A nanobody against a bacterial sulfite reductase

The target was a bacterial sulfite reductase, or possibly a single domain of one, with this sequence: MSEDLKESILKYLATVSQAKNKEVARAVAQDKSLVDKAIAELAKEGKIEYRSFGGITYVALPGKHET

Its binding site combined a helical surface with neighbouring loops. The binder was a nanobody, which began with this sequence: EVQLVESGGGVVQPGGSLRLSCAASGFTVSTANLWWYRQAAGIERELIASIFSGGSIFYVDSVKGRFTISRDNSENTMYLQMNSLRAEDTGLYYCATIAPRRGSRPVVWGQGTLVTVSS

In silico complex, binder last:
């Protein structure tokens, strides 16, 4: 389940430039607490990155919206 | 400095195969997360496959089962084997990695290799 959820998160993030955690949870139709944990694990593994703008935290695949 | 150079693109008929290479310098591919992106005319680059430093692999659904990502540490090169190619696979293929540095860690891109799938 955790690995399937991580793959779903990566698949969703591939379609957007960045997203808030709640947007990810909505997109993959899973409980926010499970999604938050999976996001943190993906970030620890270097597979996604956090971005911060105006005090708001986003997640993204590396290279989305960057040169 | 970190550099990536793609090669292996070309023109193939639908159903055909190509193998792309992403030659790396300035870092060791086995210690990095690596991505393949593609860009068709008029759209943003899209992720298609990743190979991570621990060896795990991700594919988007549109290529899963047809493309295989791999790396060869002795050649410091990542590969993308593309089988059962379709017209919608046409585009410029890029490899990418994150430069190893403190603080800001920019994505490094190659210049791309063109894949054209046409009859």
């Amino acid at each position: 389940m955790s690995e399937d959820l991580k793959e779903s998160i990566l698949k969703y993030l591939a379609t957007v430039s960045q997203a808030k955690n709640k947007e990810v949870a909505r997109a993959v139709a899973q409980d926010k607490s499970l999604v938050d944990k999976a996001i943190a694990e993906l970030a620890k593994e270097g597979k996604i990155e956090y971005r911060s703008f105006g005090g708001i935290t986003y997640v993204a695949l590396p290279g989305k919206h960057e040169t | 400095e970190v550099q990536l150079v793609e090669s292996g693109g070309g023109v193939v008929q639908p159903g055909g195969s190509l193998r792309l290479s992403c030659a790396a310098s300035g870092f060791t591919v086995s210690t990095a997360n690596l991505w393949w992106y593609r860009q068709a005319a008029g759209i943003e680059r899209e992720l298609i496959a990743s190979i991570f430093s621990g060896g795990s692999i991700f594919y988007v659904d549109s290529v899963k089962g047809r493309f295989t990502i791999s790396r060869d540490n002795s050649e410091n090169t990542m590969y993308l084997q593309m089988n059962s190619l379709r017209a919608e696979d046409t585009g410029l293929y890029y490899c990418a990695t994150i430069a190893p540095r403190r603080g800001s860690r920019p994505v490094v891109w190659g210049q791309g290799t063109l894949v054209t799938v046409s009859s």

Residues are numbered sequentially along each chain, without antibody conventions. All structures and effects described here were predicted by computation rather than measured, and real binding may differ.

On the target, helices supplied Glu7, Leu10, Lys11, Ala14 and Glu45, while loops supplied Gly46, Lys47 and the stretch from Leu61 to His65. The starting nanobody gathered Trp35, Tyr37, Ile98 and Val107 around target Pro62, and its framework residues Leu47 and Trp109 met target Leu61 and Gly63. Its CDR2 lay against target Leu10, Lys11 and Lys47, and its Asp61 formed a salt bridge with Lys11. Each mutant was made from, and compared with, the best design so far, called the parent.

The first mutant changed valine 107 to phenylalanine in CDR3, where the valine had rested on target Pro62. The modelled interaction got stronger, and this mutant became the parent. The ring touched both Pro62 and Gly63, so the gain may have come from covering more of the target loop.

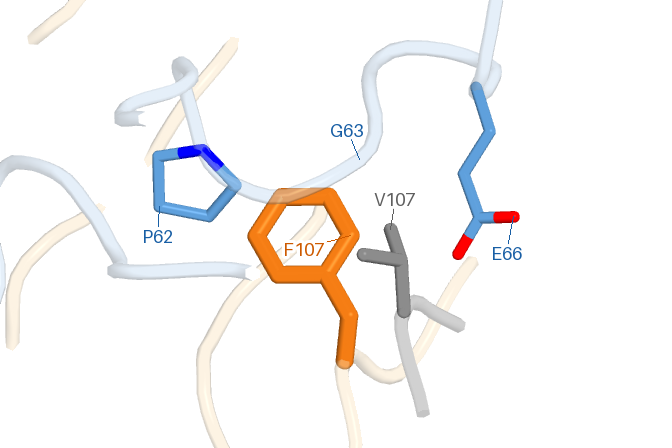
Valine 107 (gray) to phenylalanine (orange), with target Pro62, Gly63 and Glu66 in blue. The close-ups each come from a single predicted structure, whose polar contacts are dashed; the text follows the consensus of the predictions, so the two can differ.

In CDR1, asparagine 33 was changed to threonine. The asparagine had hydrogen-bonded to the backbone of target Glu45 and Gly46. Predicted affinity was much lower, and the nanobody could not be placed reliably. Threonine is shorter and branched, and its hydroxyl probably could not reproduce the bonds made by the amide.

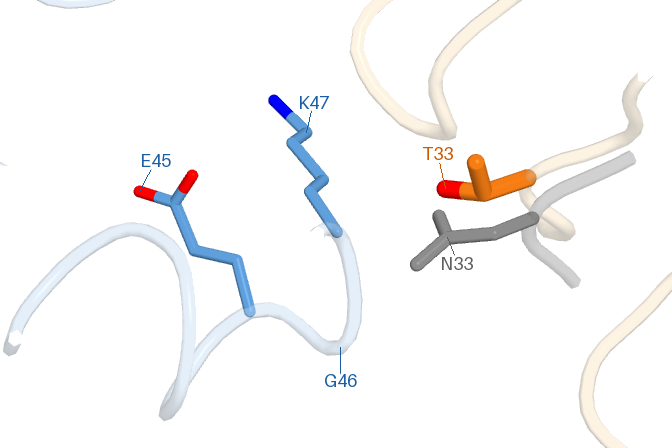
Asparagine 33 to threonine, beside target Glu45, Gly46 and Lys47.

Another CDR1 mutation, tryptophan 35 to lysine, replaced a ring system that lay against target Pro62. It was predicted to be very harmful, leaving no dependable model of the complex. Proline often packs well on an aromatic face, which a flexible, charged lysine presumably could not imitate.

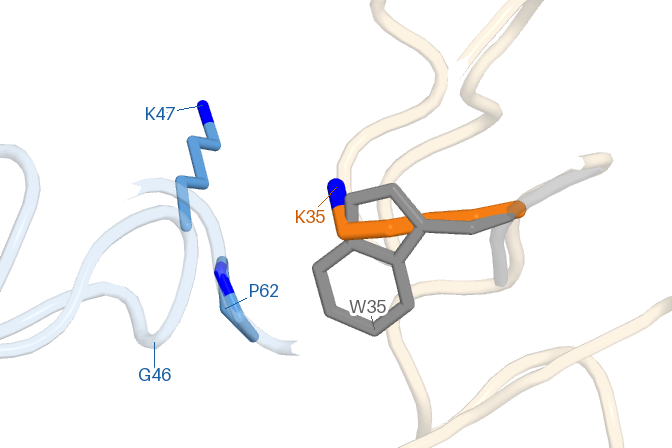
Tryptophan 35 to lysine, overlaid on the parent's pose, with target Gly46, Lys47 and Pro62.

The mutation of phenylalanine 52 to leucine altered a CDR2 residue in contact with target Leu10 and Lys47. The modelled interaction became far weaker, and the binding geometry was uncertain. Since leucine is also nonpolar, the size or flatness of the ring seemed to matter beyond hydrophobicity alone.

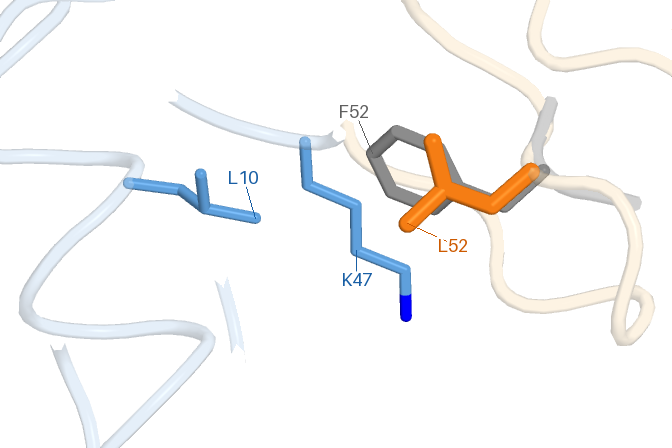
Phenylalanine 52 to leucine, superimposed on the parent's pose, near target Leu10 and Lys47.

Further along CDR2, phenylalanine 58 was changed to methionine. The ring had lain across Glu7, Leu10 and Lys11 on the target's helical surface. Predicted affinity fell sharply, and no trustworthy arrangement emerged. A flexible methionine may have been a poor substitute for a rigid ring spanning the leucine and the carbon stems of the two charged residues.

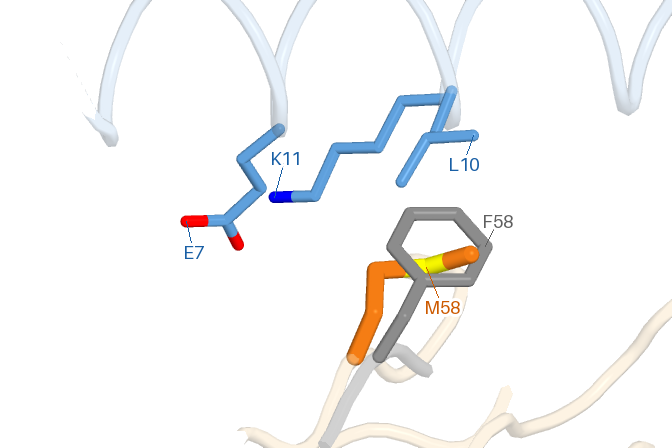
Phenylalanine 58 to methionine, with target Glu7, Leu10 and Lys11.

The same contact with the helix was altered by changing phenylalanine 58 to arginine. This was predicted to be highly damaging, and the new contacts could not be assigned with confidence. Arginine could in principle pair with target Glu7, but it removed the phenyl ring and probably brought positive charge close to target Leu10 and Lys11.

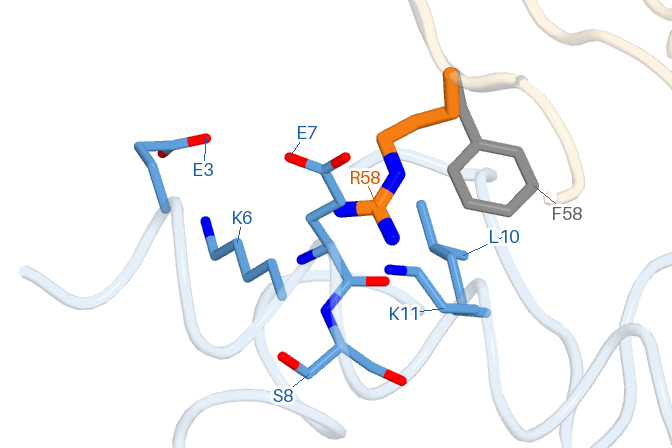
Phenylalanine 58 to arginine, laid onto the parent's pose, with target residues including Glu7, Leu10 and Lys11.

Changing phenylalanine 52 to tyrosine added a hydroxyl to the ring that touched target Leu10 and Lys47. Predicted affinity was higher, and the mutation was carried forward alongside Phe107. The tyrosine stayed against Lys47 but no longer touched Leu10, and it gained no hydrogen bond, so the contacts did not explain the improvement. A ring with a polar edge may simply have suited the surroundings of a lysine.

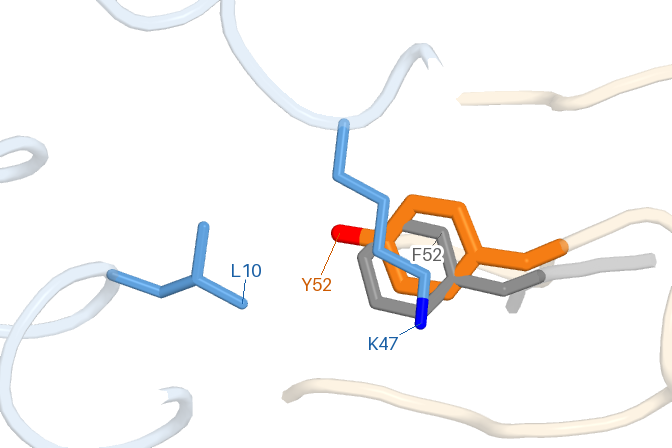
Phenylalanine 52 to tyrosine, beside target Leu10 and Lys47.

The next mutation, tyrosine 52 to glutamine, put an amide in place of the ring lying on target Lys47. The modelled interaction was much weaker, with no well-defined complex. Polarity without an aromatic surface was apparently insufficient.

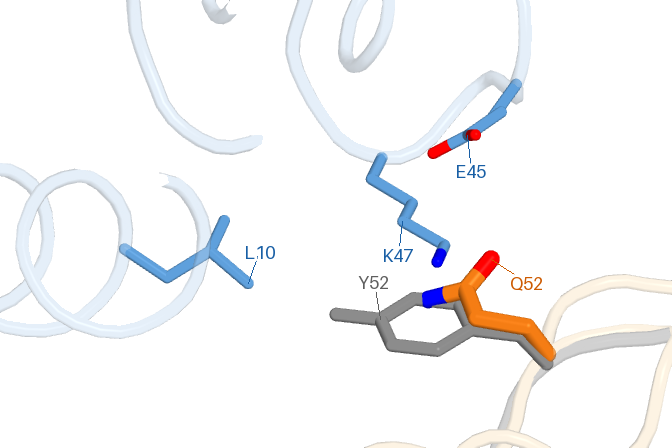
Tyrosine 52 to glutamine, overlaid on the parent's pose, with target Leu10, Glu45 and Lys47.

A double mutant in CDR3 changed isoleucine 98 to valine and phenylalanine 107 back to valine. Both old residues had touched target Pro62, and the phenylalanine had also reached Gly63. Together the mutations were predicted to be helpful, and this mutant, still carrying Tyr52, became the parent. The two valines preserved those contacts, while binder Asp61 now packed against target Lys11 in addition to forming its salt bridge. Smaller side chains may have let the nanobody settle differently. Neither mutation could be credited alone, particularly as phenylalanine had been preferred at position 107 in the starting background.

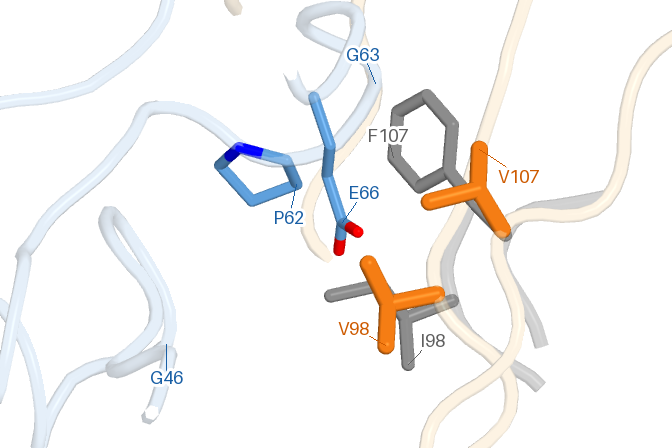
Isoleucine 98 to valine and phenylalanine 107 to valine, with target Gly46, Pro62, Gly63 and Glu66.

In this parent, changing tryptophan 35 to tyrosine exchanged one aromatic partner of target Pro62 for another. Predicted affinity was far lower. The tyrosine still touched Pro62, so the loss was not explained by a missing contact. Its single ring probably covered the proline less fully than the fused rings of tryptophan.

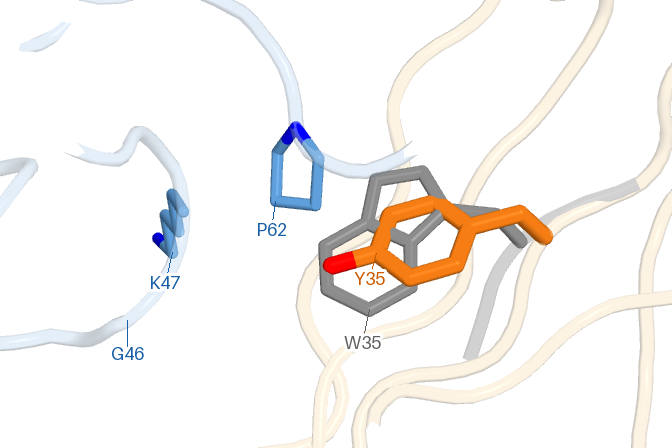
Tryptophan 35 to tyrosine, near target Gly46, Lys47 and Pro62.

Tryptophan 35 to tyrosine was then combined with valine 98 to isoleucine, altering two residues that rested on target Pro62. The pair made the modelled interaction much weaker than the parent's, and the nanobody's position became uncertain. The extra carbon at position 98 evidently did not make up for the smaller ring at position 35.

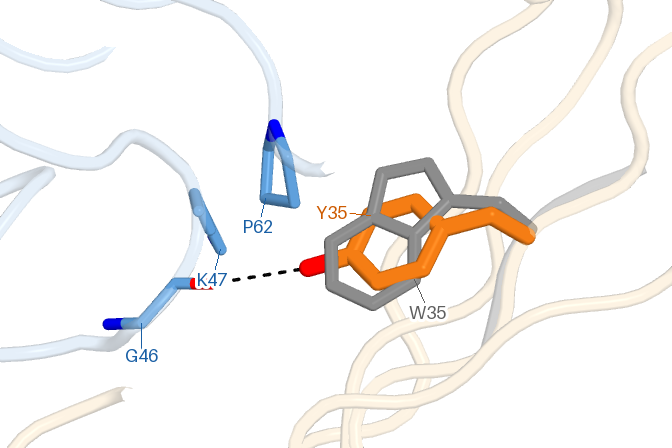
Tryptophan 35 to tyrosine in the double mutant, with target Gly46, Lys47 and Pro62.

Back in CDR2, tyrosine 52 was changed to threonine at the contact with target Lys47. A large drop in predicted affinity followed, and no reliable binding mode was found. Threonine kept a hydroxyl but probably lacked the reach and flat surface to lie along the lysine.

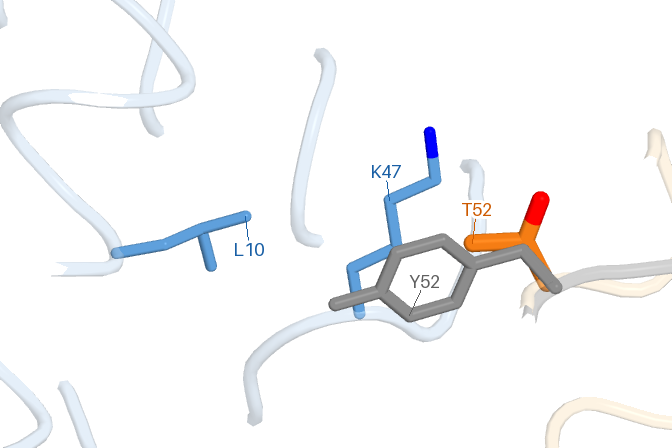
Tyrosine 52 to threonine, superimposed on the parent's pose, with target Leu10 and Lys47.

The mutation of phenylalanine 58 to tyrosine added a hydroxyl to the ring spanning target Glu7, Leu10 and Lys11. It was predicted to be very harmful, and the complex could not be modelled confidently. The hydroxyl may have been crowded, or buried without a partner, near target Ala14. The same substitution had been favored at position 52, showing how differently two nearby rings could respond.

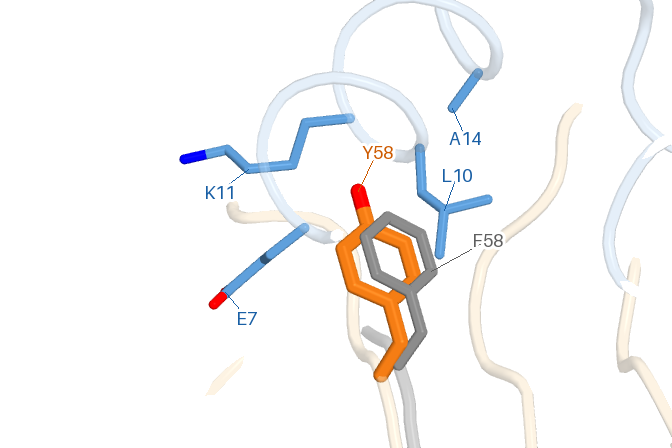
Phenylalanine 58 to tyrosine, with target Glu7, Leu10, Lys11 and Ala14.

Changing tyrosine 52 to aspartate introduced a negative charge where the ring had met target Lys47. The modelled interaction weakened greatly, and the structure was too uncertain to establish a salt bridge. Any attraction to the lysine seemed unable to repay the loss of aromatic packing.

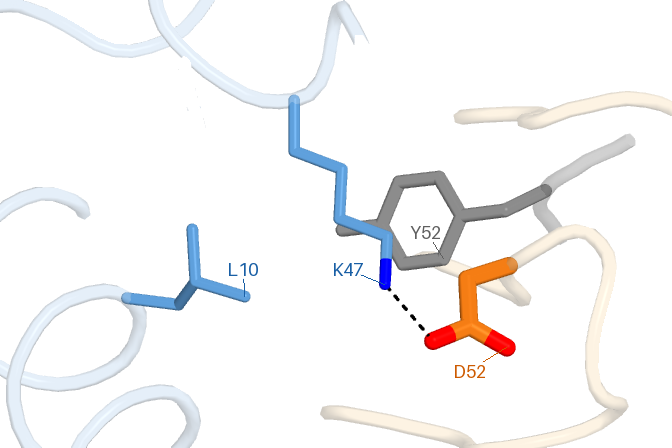
Tyrosine 52 to aspartate, beside target Leu10 and Lys47.

Another mutant changed phenylalanine 58 to tryptophan, enlarging the ring that lay on target Glu7, Leu10 and Lys11. Predicted affinity was much lower, with no convincing placement of the nanobody. Together with the tyrosine result, this suggested that the helix offered little room for anything larger than a phenyl ring.

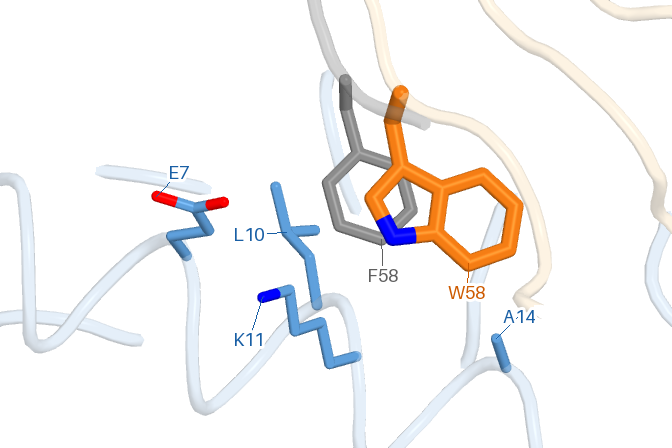
Phenylalanine 58 to tryptophan, near target Glu7, Leu10, Lys11 and Ala14.

Tyrosine 52 to glutamine was tried again, now in the parent carrying Val98 and Val107, where the tyrosine still rested on target Lys47. Once more the mutation was predicted to be severely harmful, and the geometry was unresolved. The preference for a ring thus appeared to hold with either version of CDR3.

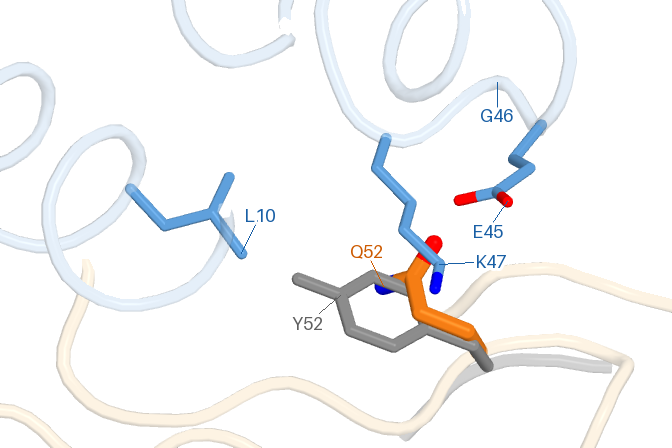
Tyrosine 52 to glutamine, laid onto the parent's pose, with target Leu10, Glu45, Gly46 and Lys47.

Changing phenylalanine 58 to isoleucine put a branched aliphatic side chain where the ring had covered target Glu7, Leu10 and Lys11. The modelled interaction got far weaker. Isoleucine touched the same residues, and binder Tyr52 gained contact with target Leu10. However, binder Asp61 lost both its packing and its salt bridge with target Lys11, and binder Lys64 lost its salt bridge with target Glu7. The phenyl ring may therefore have helped to align the surrounding charge pairs.

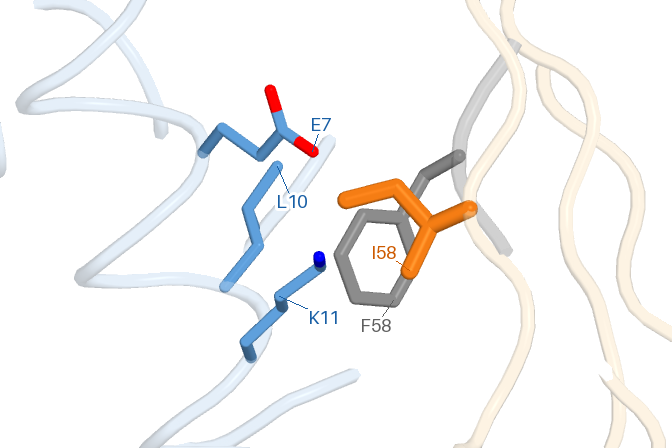
Phenylalanine 58 to isoleucine, with target Glu7, Leu10 and Lys11.

The best design overall was the parent produced by the CDR3 double mutation. Because position 107 had reverted, it differed from the start only by phenylalanine 52 to tyrosine and isoleucine 98 to valine. Its predicted affinity was much higher than that of the starting nanobody, although the interface was modelled with only moderate confidence.

Its sequence was: EVQLVESGGGVVQPGGSLRLSCAASGFTVSTANLWWYRQAAGIERELIASIYSGGSIFYVDSVKGRFTISRDNSENTMYLQMNSLRAEDTGLYYCATVAPRRGSRPVVWGQGTLVTVSS

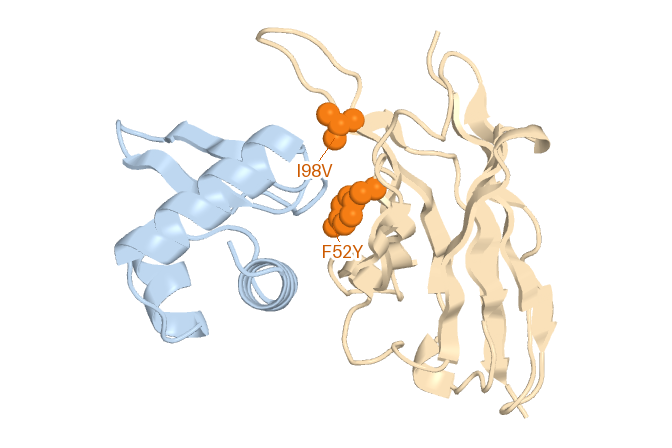
The whole final complex, with the target pale blue, the nanobody pale orange and the side chains that differ from the start as orange spheres.

Taken together, the predictions favored a binder with three distinct aromatic side chains: a broad tryptophan at position 35 against target Pro62, a tyrosine, or less favorably phenylalanine, at position 52 along target Lys47, and phenylalanine at position 58 across target Glu7, Leu10 and Lys11. They also favored keeping binder Asn33 for its hydrogen bonds to the backbone of target Glu45 and Gly46. The best model had valines at binder positions 98 and 107 against the target's Pro62 loop, supported by binder Tyr37, Leu47 and Trp109, while binder Asp61 and Lys64 paired with target Lys11 and Glu7, respectively. Those framework residues were not varied, so their importance remained untested. The predictions argued against threonine at position 33, against replacing any of the three rings with a non-aromatic side chain, and against shrinking the ring at position 35 or enlarging the one at position 58.